Antibody Fv variants against a pilus biosynthesis Q family protein

The target is a toxin co-regulated pilus biosynthesis Q family protein from Xanthomonadaceae.

Target sequence, possibly a single domain: MNRLSDVTHAIPLQQTHVYQSSPTDSTLKGLLTRWAKDGGMTLSYLHPNDYTLYVPVGDIRTTSIVEAAAELSRAYAGQGVVVSVEKSRIIVSVAGGSTDVEPLPAAGIAPMSPTPAR

Starting Fv, with heavy and light chains each numbered sequentially: VH: EVQLVQSGAEVKKPGSSVKVSCKASGYTSLYYFMHWVRQAPGQGLEWIGEIFVSADYAKYNQKFKDRATLTVDKSTSTAYMELSSLRSEDTAVYYCARFPFSPGRLGLDVWGQGTLVTVSS VL: DIQMTQSPSSVSASVGDRVTITCKASQSIYNYYAWYQQKPGKSPKLLIYKAPGSQSGVPSRFSDSGSGTDFTLTISSLQPEDFATYFCQQIGLRSTTFGGGTKVEIK

Predicted structure:
């Protein structure tokens, strides 16, 4: 019952994380909090609203946090939600708001938003 | 207003590659997906793929994943679609189209003028 | 991939007629969908878009309905500028697909 095995097995110290929803996730912020914790990252949730998860989010399954963030951004693009990754930080922000990426003559001169502030 | 201006028509031989450009103007945000869609003569619309411009991350229709490459040059606000190993059935008008990040908006709201690619021996 | 079956492939109609175009998805979709209008020699133009809880911004003669796998575009009273080809689109995370198109022609 409380016996140690006669052999040892390797337990990888670095494991591949699969980013996907779980039945215990209910909101975007909750999901991303869990992903950040599981992936050894931090979460900066800078959007004023949380959002419920909905069916397409269940289709996300990847080992790449960059891919997972892009897919979440697509899922919530109609809400103006951007999910991005900087090094070991997941960032959730408002698209087209006052915190938008600065218009750059060389980098971001193509306004595509109906937002008048741009 | 937002505009997508594409490079000019091209005539290519089978087995070669083509790279179509799509320059965005009138919009300064990096938050959008650029889609690529083609239309063979007399045919419907066929999705090639999308690129999330701010993340430089692309997804492809499975049919094209081995031959298509989507890229973006953020400094010039120009997206590119490269299609390799061209065949005669790749003859089509190639469109770029924008999927924006705007509350209450959905779909490909701005389209380029199209680029005719003709593949012939 | 989700396939979109659009019908009819063409319809001949007169100004003032009611026209109905149907798209059927190969599996239940939970994603947003859109309708496009394309005139000969021109790029497609976004006509109607729907998302859960969103409203469309189109002339009042255009309406859409649907859920699950079946989506319908209706033109209640066809106008001269409505003779065009119409495409539906399923918009999803993994991919997007277009219907085959419906050409609305003058009778």
């Amino acid at each position: 019952m409380n016996r140690l095995s006669d052999v040892t097995h390797a337990i990888p110290l670095q494991q591949t994380h699969v980013y996907q929803s779980s039945p215990t996730d209910s909101t975007l912020k909750g999901l991303l909090t869990r992903w950040a914790k599981d992936g050894g990252m931090t979460l900066s949730y800078l959007h004023p609203n949380d959002y419920t998860l909905y069916v397409p989010v269940g289709d996300i399954r990847t080992t790449s946090i960059v891919e997972a963030a892009a897919e979440l951004s697509r899922a919530y693009a109609g809400q103006g939600v951007v999910v991005s990754v900087e090094k070991s930080r997941i960032i959730v922000s408002v698209a087209g708001g006052s915190t938008d990426v600065e218009p750059l003559p060389a980098a971001g001169i193509a306004p595509m938003s109906p937002t008048p502030a741009r | 207003e937002v505009q997508l201006v594409q490079s000019g028509a091209e005539v290519k031989k089978p087995g070669s590659s083509v790279k179509v450009s799509c320059k965005a103007s009138g919009y300064t945000s990096l938050y959008y997906f650029m889609h690529w869609v083609r239309q063979a003569p007399g045919q419907g619309l066929e999705w090639i793929g999308e690129i999330f411009v701010s993340a430089d991350y692309a997804k492809y229709n499975q049919k094209f994943k081995d031959r298509a490459t989507l890229t973006v040059d953020k400094s010039t606000s120009t997206a590119y679609m490269e299609l390799s190993s061209l065949r005669s059935e790749d003859t089509a008008v190639y469109y770029c189209a924008r999927f924006p990040f705007s509350p209450g908006r959905l779909g490909l709201d701005v389209w380029g003028q199209g680029t005719l690619v003709t593949v012939s021996s | 991939d989700i396939q979109m079956t659009q019908s009819p492939s063409s319809v001949s109609a007169s100004v003032g007629d009611r026209v109905t175009i149907t798209c059927k998805a190969s599996q239940s979709i939970y994603n947003y969908y859109a309708w496009y209008q394309q005139k000969p020699g021109k790029s497609p133009k976004l006509l109607i878009y729907k998302a859960p809880g969103s409203q469309s911004g189109v002339p009042s003669r255009f309406s859409d309905s649907g859920s699950g796998t079946d989506f319908t575009l209706t033109i209640s009273s066809l106008q001269p500028e409505d003779f065009a080809t119409y495409f539906c689109q399923q918009i999803g995370l993994r991919s997007t697909t277009f219907g085959g198109g419906t050409k609305v022609e003058i009778k």

Every structure and outcome here is a computed prediction, not a measurement.

Against the starting design, heavy F101I is predicted to be far better and becomes the parent. In CDR-H3, heavy Phe101 lies against target Ser73, Ala77, Val81, Val82 and Ala95. As the pose shifts, isoleucine gives up Ser73 and Val81, keeps the rest and adds target Gly80. A compact aliphatic side chain may fit this largely nonpolar patch more easily than a ring.

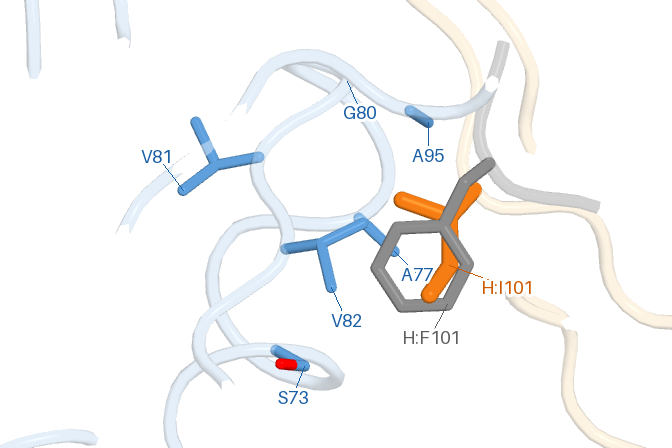
Heavy F101I, with the old side chain gray, the new one orange, and target Ser73, Ala77, Gly80, Val81, Val82 and Ala95 blue. Each close-up shows one of several predicted models, with close polar atoms joined by dashes; the text goes by what most predictions agree on, which may be fewer bonds.

Heavy F99Y/R105L with light Y30H is expected to leave affinity about the same, and the parent stays. Tyrosine at heavy 99 only grazes target Arg74, which the phenylalanine rests against. Heavy 105 skims target Gly78 as either residue, and light 30 keeps its contact with target Val55.

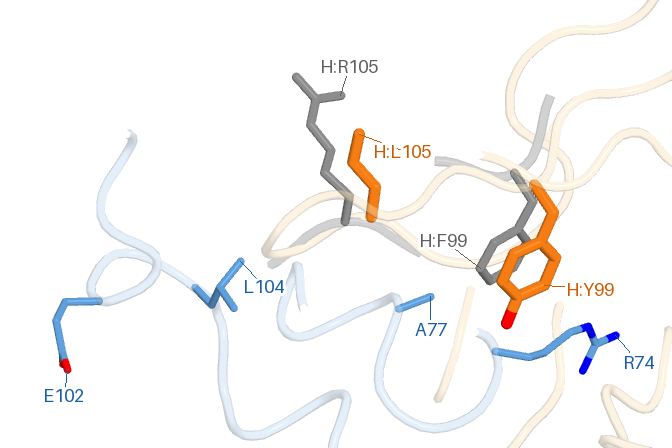
Heavy F99Y/R105L with target Arg74, Ala77, Glu102 and Leu104.

With light L93M, the binder shows no real predicted change from the parent, which is retained. In CDR-L3, light Leu93 touches target Pro56, Arg74 and Ala75. Methionine, also hydrophobic but more flexible, reaches target Ile60 and Glu71 as well, without evident benefit.

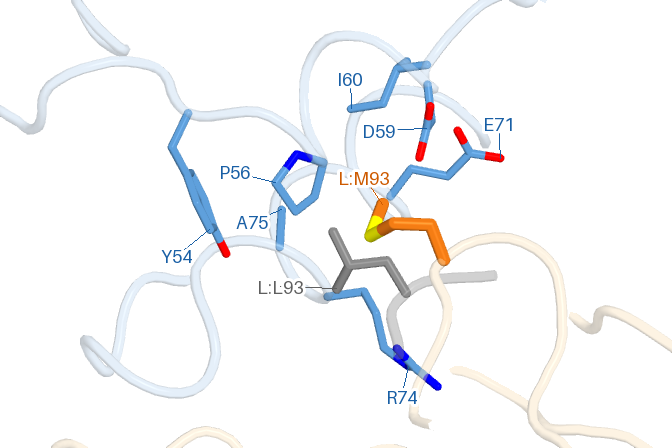
Light L93M with target Pro56, Ile60, Glu71, Arg74 and Ala75.

Compared with the parent, light I91L is predicted to be better and is carried forward. Light Ile91 hardly meets target Arg74, whereas light Leu91 hydrogen-bonds to it through the backbone. The pose shifts, bringing heavy Tyr57 onto target Val66 and light Tyr32 onto target Pro56. Moving the side-chain branch away from the backbone may help indirectly, by letting CDR-L3 settle differently.

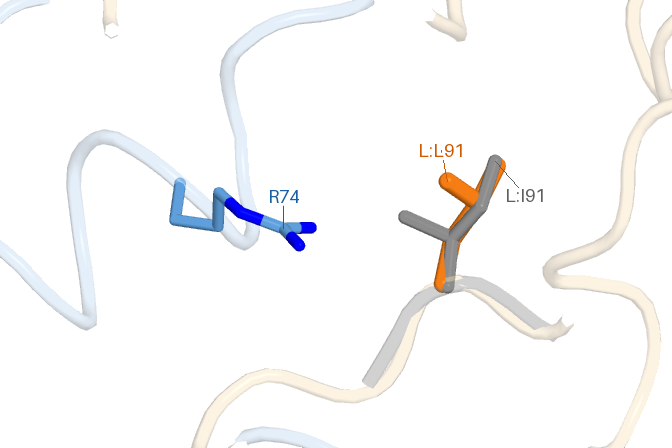
Light I91L with target Arg74, the old binder overlaid on the new pose.

Heavy Y31V/F52Q/P103E is expected to lower affinity sharply and is set aside. In CDR-H1, valine loses the tyrosine's hold on target Val82 and Ala95. In CDR-H2, glutamine keeps target Ala70 but loses Ser73. In CDR-H3, glutamate only brushes target Gln79 and Gly80, where proline sits closely. The bond from light Leu91 to target Arg74 also goes. Lost packing is a plausible cause, though no single substitution can be blamed.

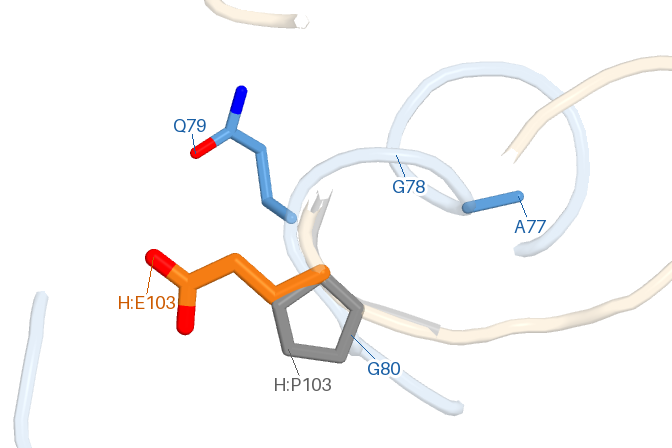
Heavy P103E with target Ala77, Gly78, Gln79 and Gly80.

Light Y32M/L91D/L93E is modelled as a large regression from the parent and is dropped. Light Met32 loses the tyrosine's hydrogen bond and packing with target Tyr54. Light Asp91 trades the backbone bond to target Arg74 for a salt bridge. Light Glu93 gives up the leucine's packing and lies near the similarly charged target Asp59, while heavy Lys59 approaches target Arg74. Repulsion and lost packing probably outweigh the new ion pair.

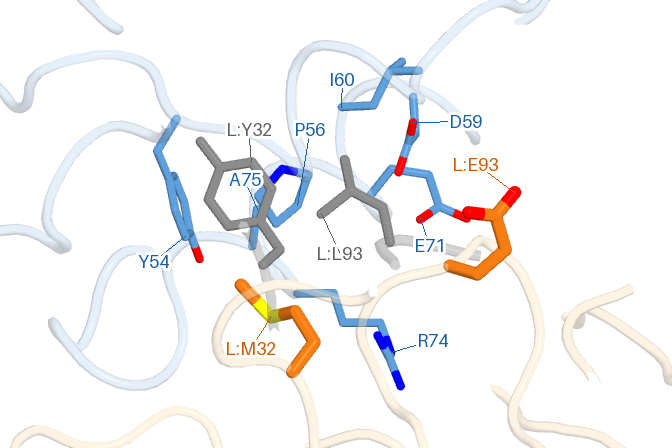
Light Y32M/L93E with target Tyr54, Pro56, Asp59, Ile60 and Arg74.

Against the parent, heavy S102L is predicted to be roughly equivalent and is not kept. Either residue makes a backbone-to-backbone hydrogen bond with target Ala77, which may explain why the side chain matters little here.

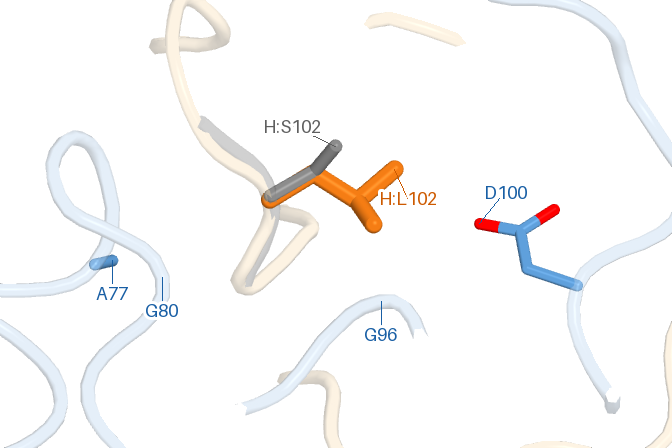
Heavy S102L with target Ala77, Gly80, Gly96 and Asp100.

Heavy F99E is expected to lower affinity greatly, so the parent stands. The phenylalanine ring against target Arg74 gives way to a salt bridge. The pose shifts, light Tyr32 leaves target Pro56, and light Leu91 loses its bond to the arginine. Heavy Glu50 already pairs with that arginine in the starting design, so another carboxylate may not repay the cost of shedding its water.

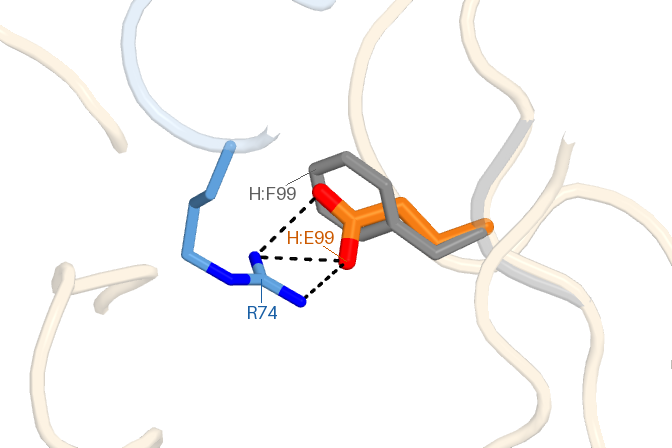
Heavy F99E with target Arg74, the old binder overlaid on the new pose.

With heavy F99H, the computed result is essentially no change, and the parent remains. Histidine lies against target Arg74 as phenylalanine does. Heavy Glu50 gains packing on the same arginine, while heavy Tyr57 slips off target Val66. A flat ring without negative charge seems sufficient at heavy 99.

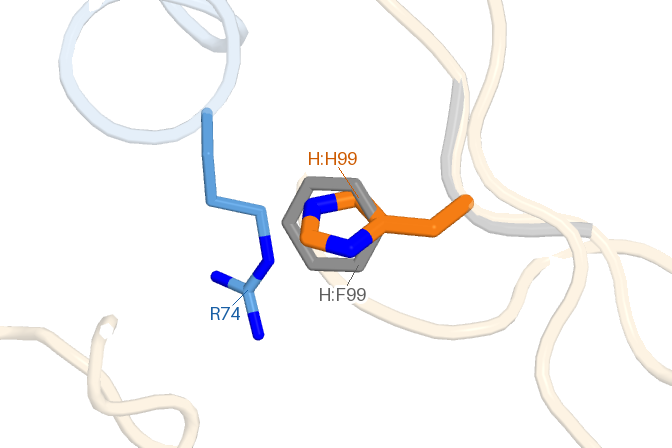
Heavy F99H with target Arg74, the old binder overlaid on the new pose.

Relative to the parent, heavy Y31E/S102T with light R94K is predicted to be better, and this mutant becomes the new parent. Heavy Glu31 keeps target Val82, loses Ala95 and hydrogen-bonds to the backbone of target Gly96. Heavy Thr102 preserves the backbone bond with target Ala77. Light Lys94 exchanges the arginine's bond to the backbone of target Asp59 for salt bridges with target Glu67 and Glu71. A positive charge suits that acidic helix face, but the gain cannot be assigned to any one substitution.

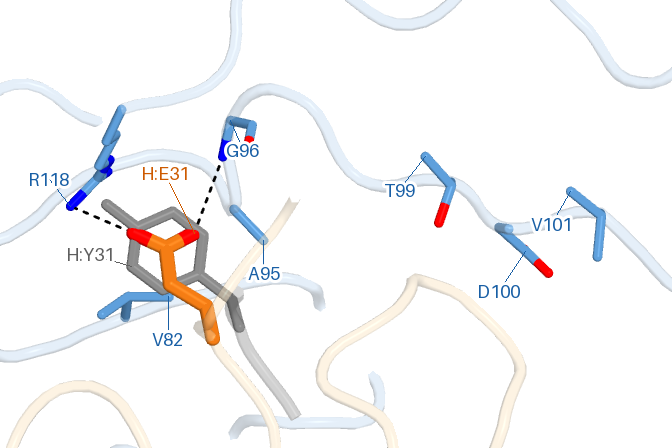
Heavy Y31E with target Val82, Ala95, Gly96 and Asp100.

Heavy I101Y is expected to weaken binding severely and is discarded. Tyrosine retains the isoleucine's contacts and adds packing and hydrogen bonds at target Ser73 and Val81. However, the pose shifts, and heavy Glu31 and Thr102 lose their bonds to target Gly96 and Ala77, while heavy Pro103 leaves target Gln79. The larger ring appears to gain its contacts at its neighbours' expense, consistent with phenylalanine also faring poorly here.

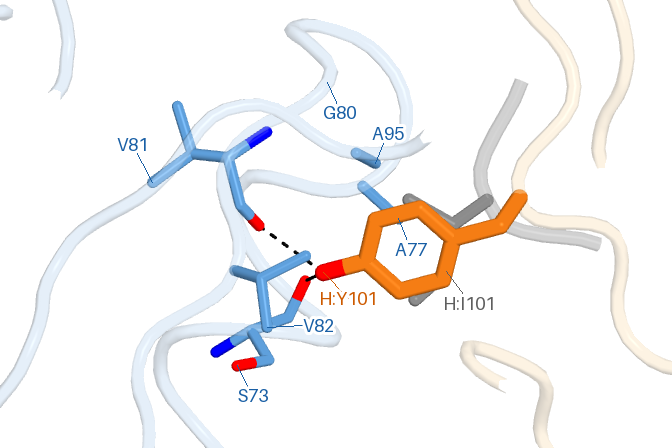
Heavy I101Y with target Ser73, Ala77, Gly80, Val81, Val82 and Ala95.

Light L93Y is a predicted regression from the parent and is not adopted. Tyrosine keeps target Ile60 but leaves Pro56, Arg74 and Ala75 for target Asp59, Glu71 and a hydrogen bond to Glu67. Light Leu91 loses its bond to target Arg74, light Lys94 loses its bridge to target Glu71, and heavy Lys59 nears the positive arginine. The site seems to accommodate leucine or methionine more readily than a bulky ring.

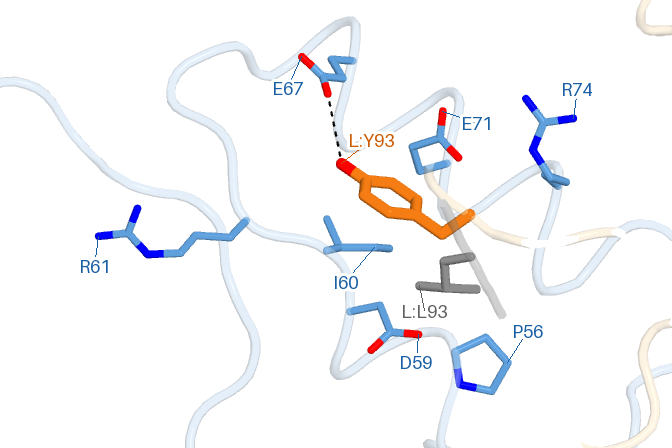
Light L93Y with target Pro56, Asp59, Ile60, Glu67, Glu71 and Arg74.

Against the parent, heavy F99E/P103T with light L93M is predicted to be far worse and is left behind. Heavy Glu99 again replaces ring packing with a salt bridge to target Arg74, heavy Thr103 loosens the contact with target Gln79 and Gly80, and light Met93 loses target Ile60. Hydrogen bonds to target Ala77 and Tyr54 also disappear. Heavy F99E alone does large damage in an earlier parent, so it may account for much of this loss.

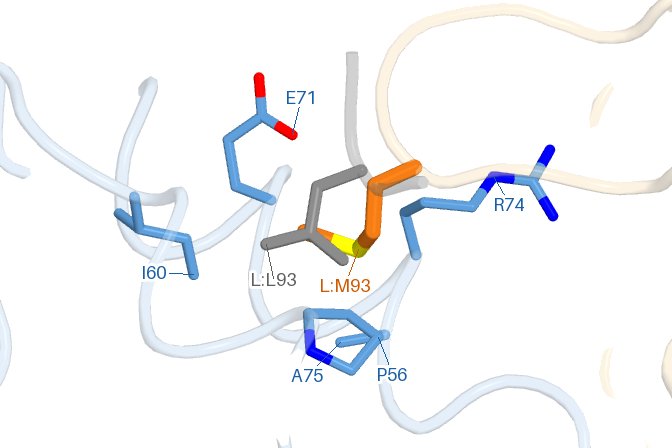
Light L93M with target Pro56, Ile60, Glu71, Arg74 and Ala75.

Heavy Y27E is expected to leave affinity intact, and the parent is unchanged. This CDR-H1 position makes no lasting contact with the target as either residue, which probably explains why the added charge is tolerated.

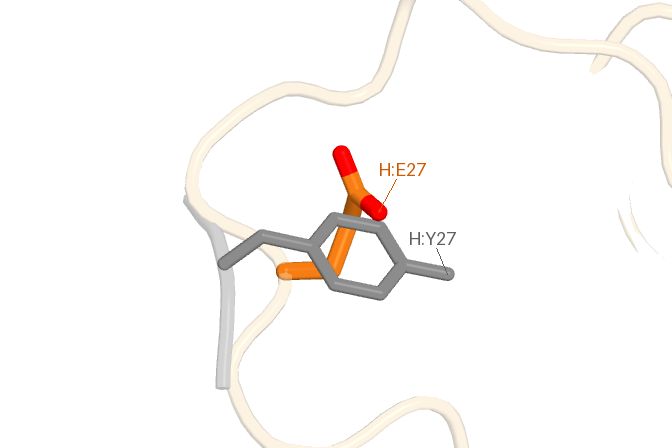
Heavy Y27E, with no target residue near enough to draw.

Heavy F52N/P103D with light L91W is modelled as a large step back from the parent and is not kept. In the parent, heavy Phe52 covers target Ala70 and Ser73, heavy Pro103 meets target Gln79 and Gly80, and light Leu91 bonds to target Arg74. The mutant cannot be placed reliably on the target, so no new contacts are available to explain the result.

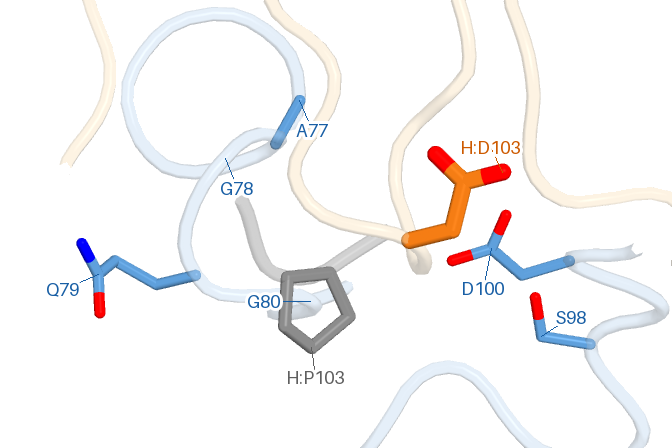
Heavy P103D overlaid on the parent's pose, with target Ala77, Gly78, Gln79 and Gly80.

The best design overall carries heavy Y31E/F101I/S102T and light I91L/R94K. It is predicted to be far better than the start, and its interface is modelled with confidence.

Its sequence: VH: EVQLVQSGAEVKKPGSSVKVSCKASGYTSLEYFMHWVRQAPGQGLEWIGEIFVSADYAKYNQKFKDRATLTVDKSTSTAYMELSSLRSEDTAVYYCARFPITPGRLGLDVWGQGTLVTVSS VL: DIQMTQSPSSVSASVGDRVTITCKASQSIYNYYAWYQQKPGKSPKLLIYKAPGSQSGVPSRFSDSGSGTDFTLTISSLQPEDFATYFCQQLGLKSTTFGGGTKVEIK

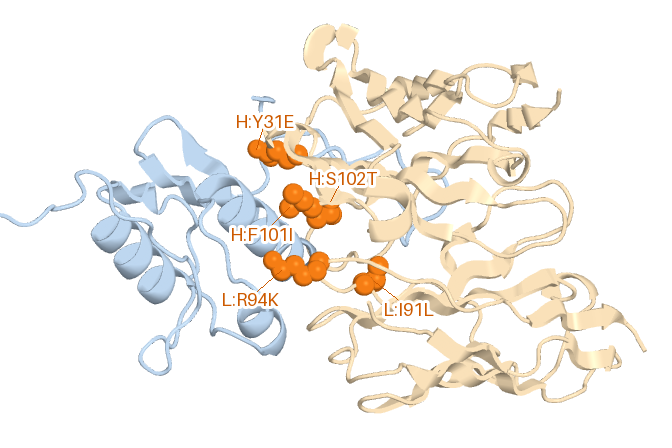
The whole final complex, with the target pale blue, the binder pale orange and side chains that differ from the start as orange spheres.

The predictions favor a binder that surrounds target Arg74 with a salt bridge from heavy Glu50, rings at heavy 33 and 99, and backbone hydrogen bonds from light Leu91 and Gly92. They favor aliphatic side chains nearby: isoleucine at heavy 101, the clearest single gain, leucine over isoleucine at light 91, and leucine or methionine at light 93. In the best model, light Lys94, heavy Lys59 and heavy Tyr57 meet the acidic patch of target Glu67 and Glu71, heavy Glu31 reaches target Gly96, and the CDR-H3 backbone bonds to target Ala77 and Gly78. Heavy Phe52, heavy Pro103 and light Tyr32 look worth keeping, although they are changed only in combinations, while heavy 27 and 102 appear tolerant. The predictions disfavor aromatic rings at heavy 101, tyrosine at light 93, glutamate at heavy 99 and, less certainly, an acid beside target Asp59.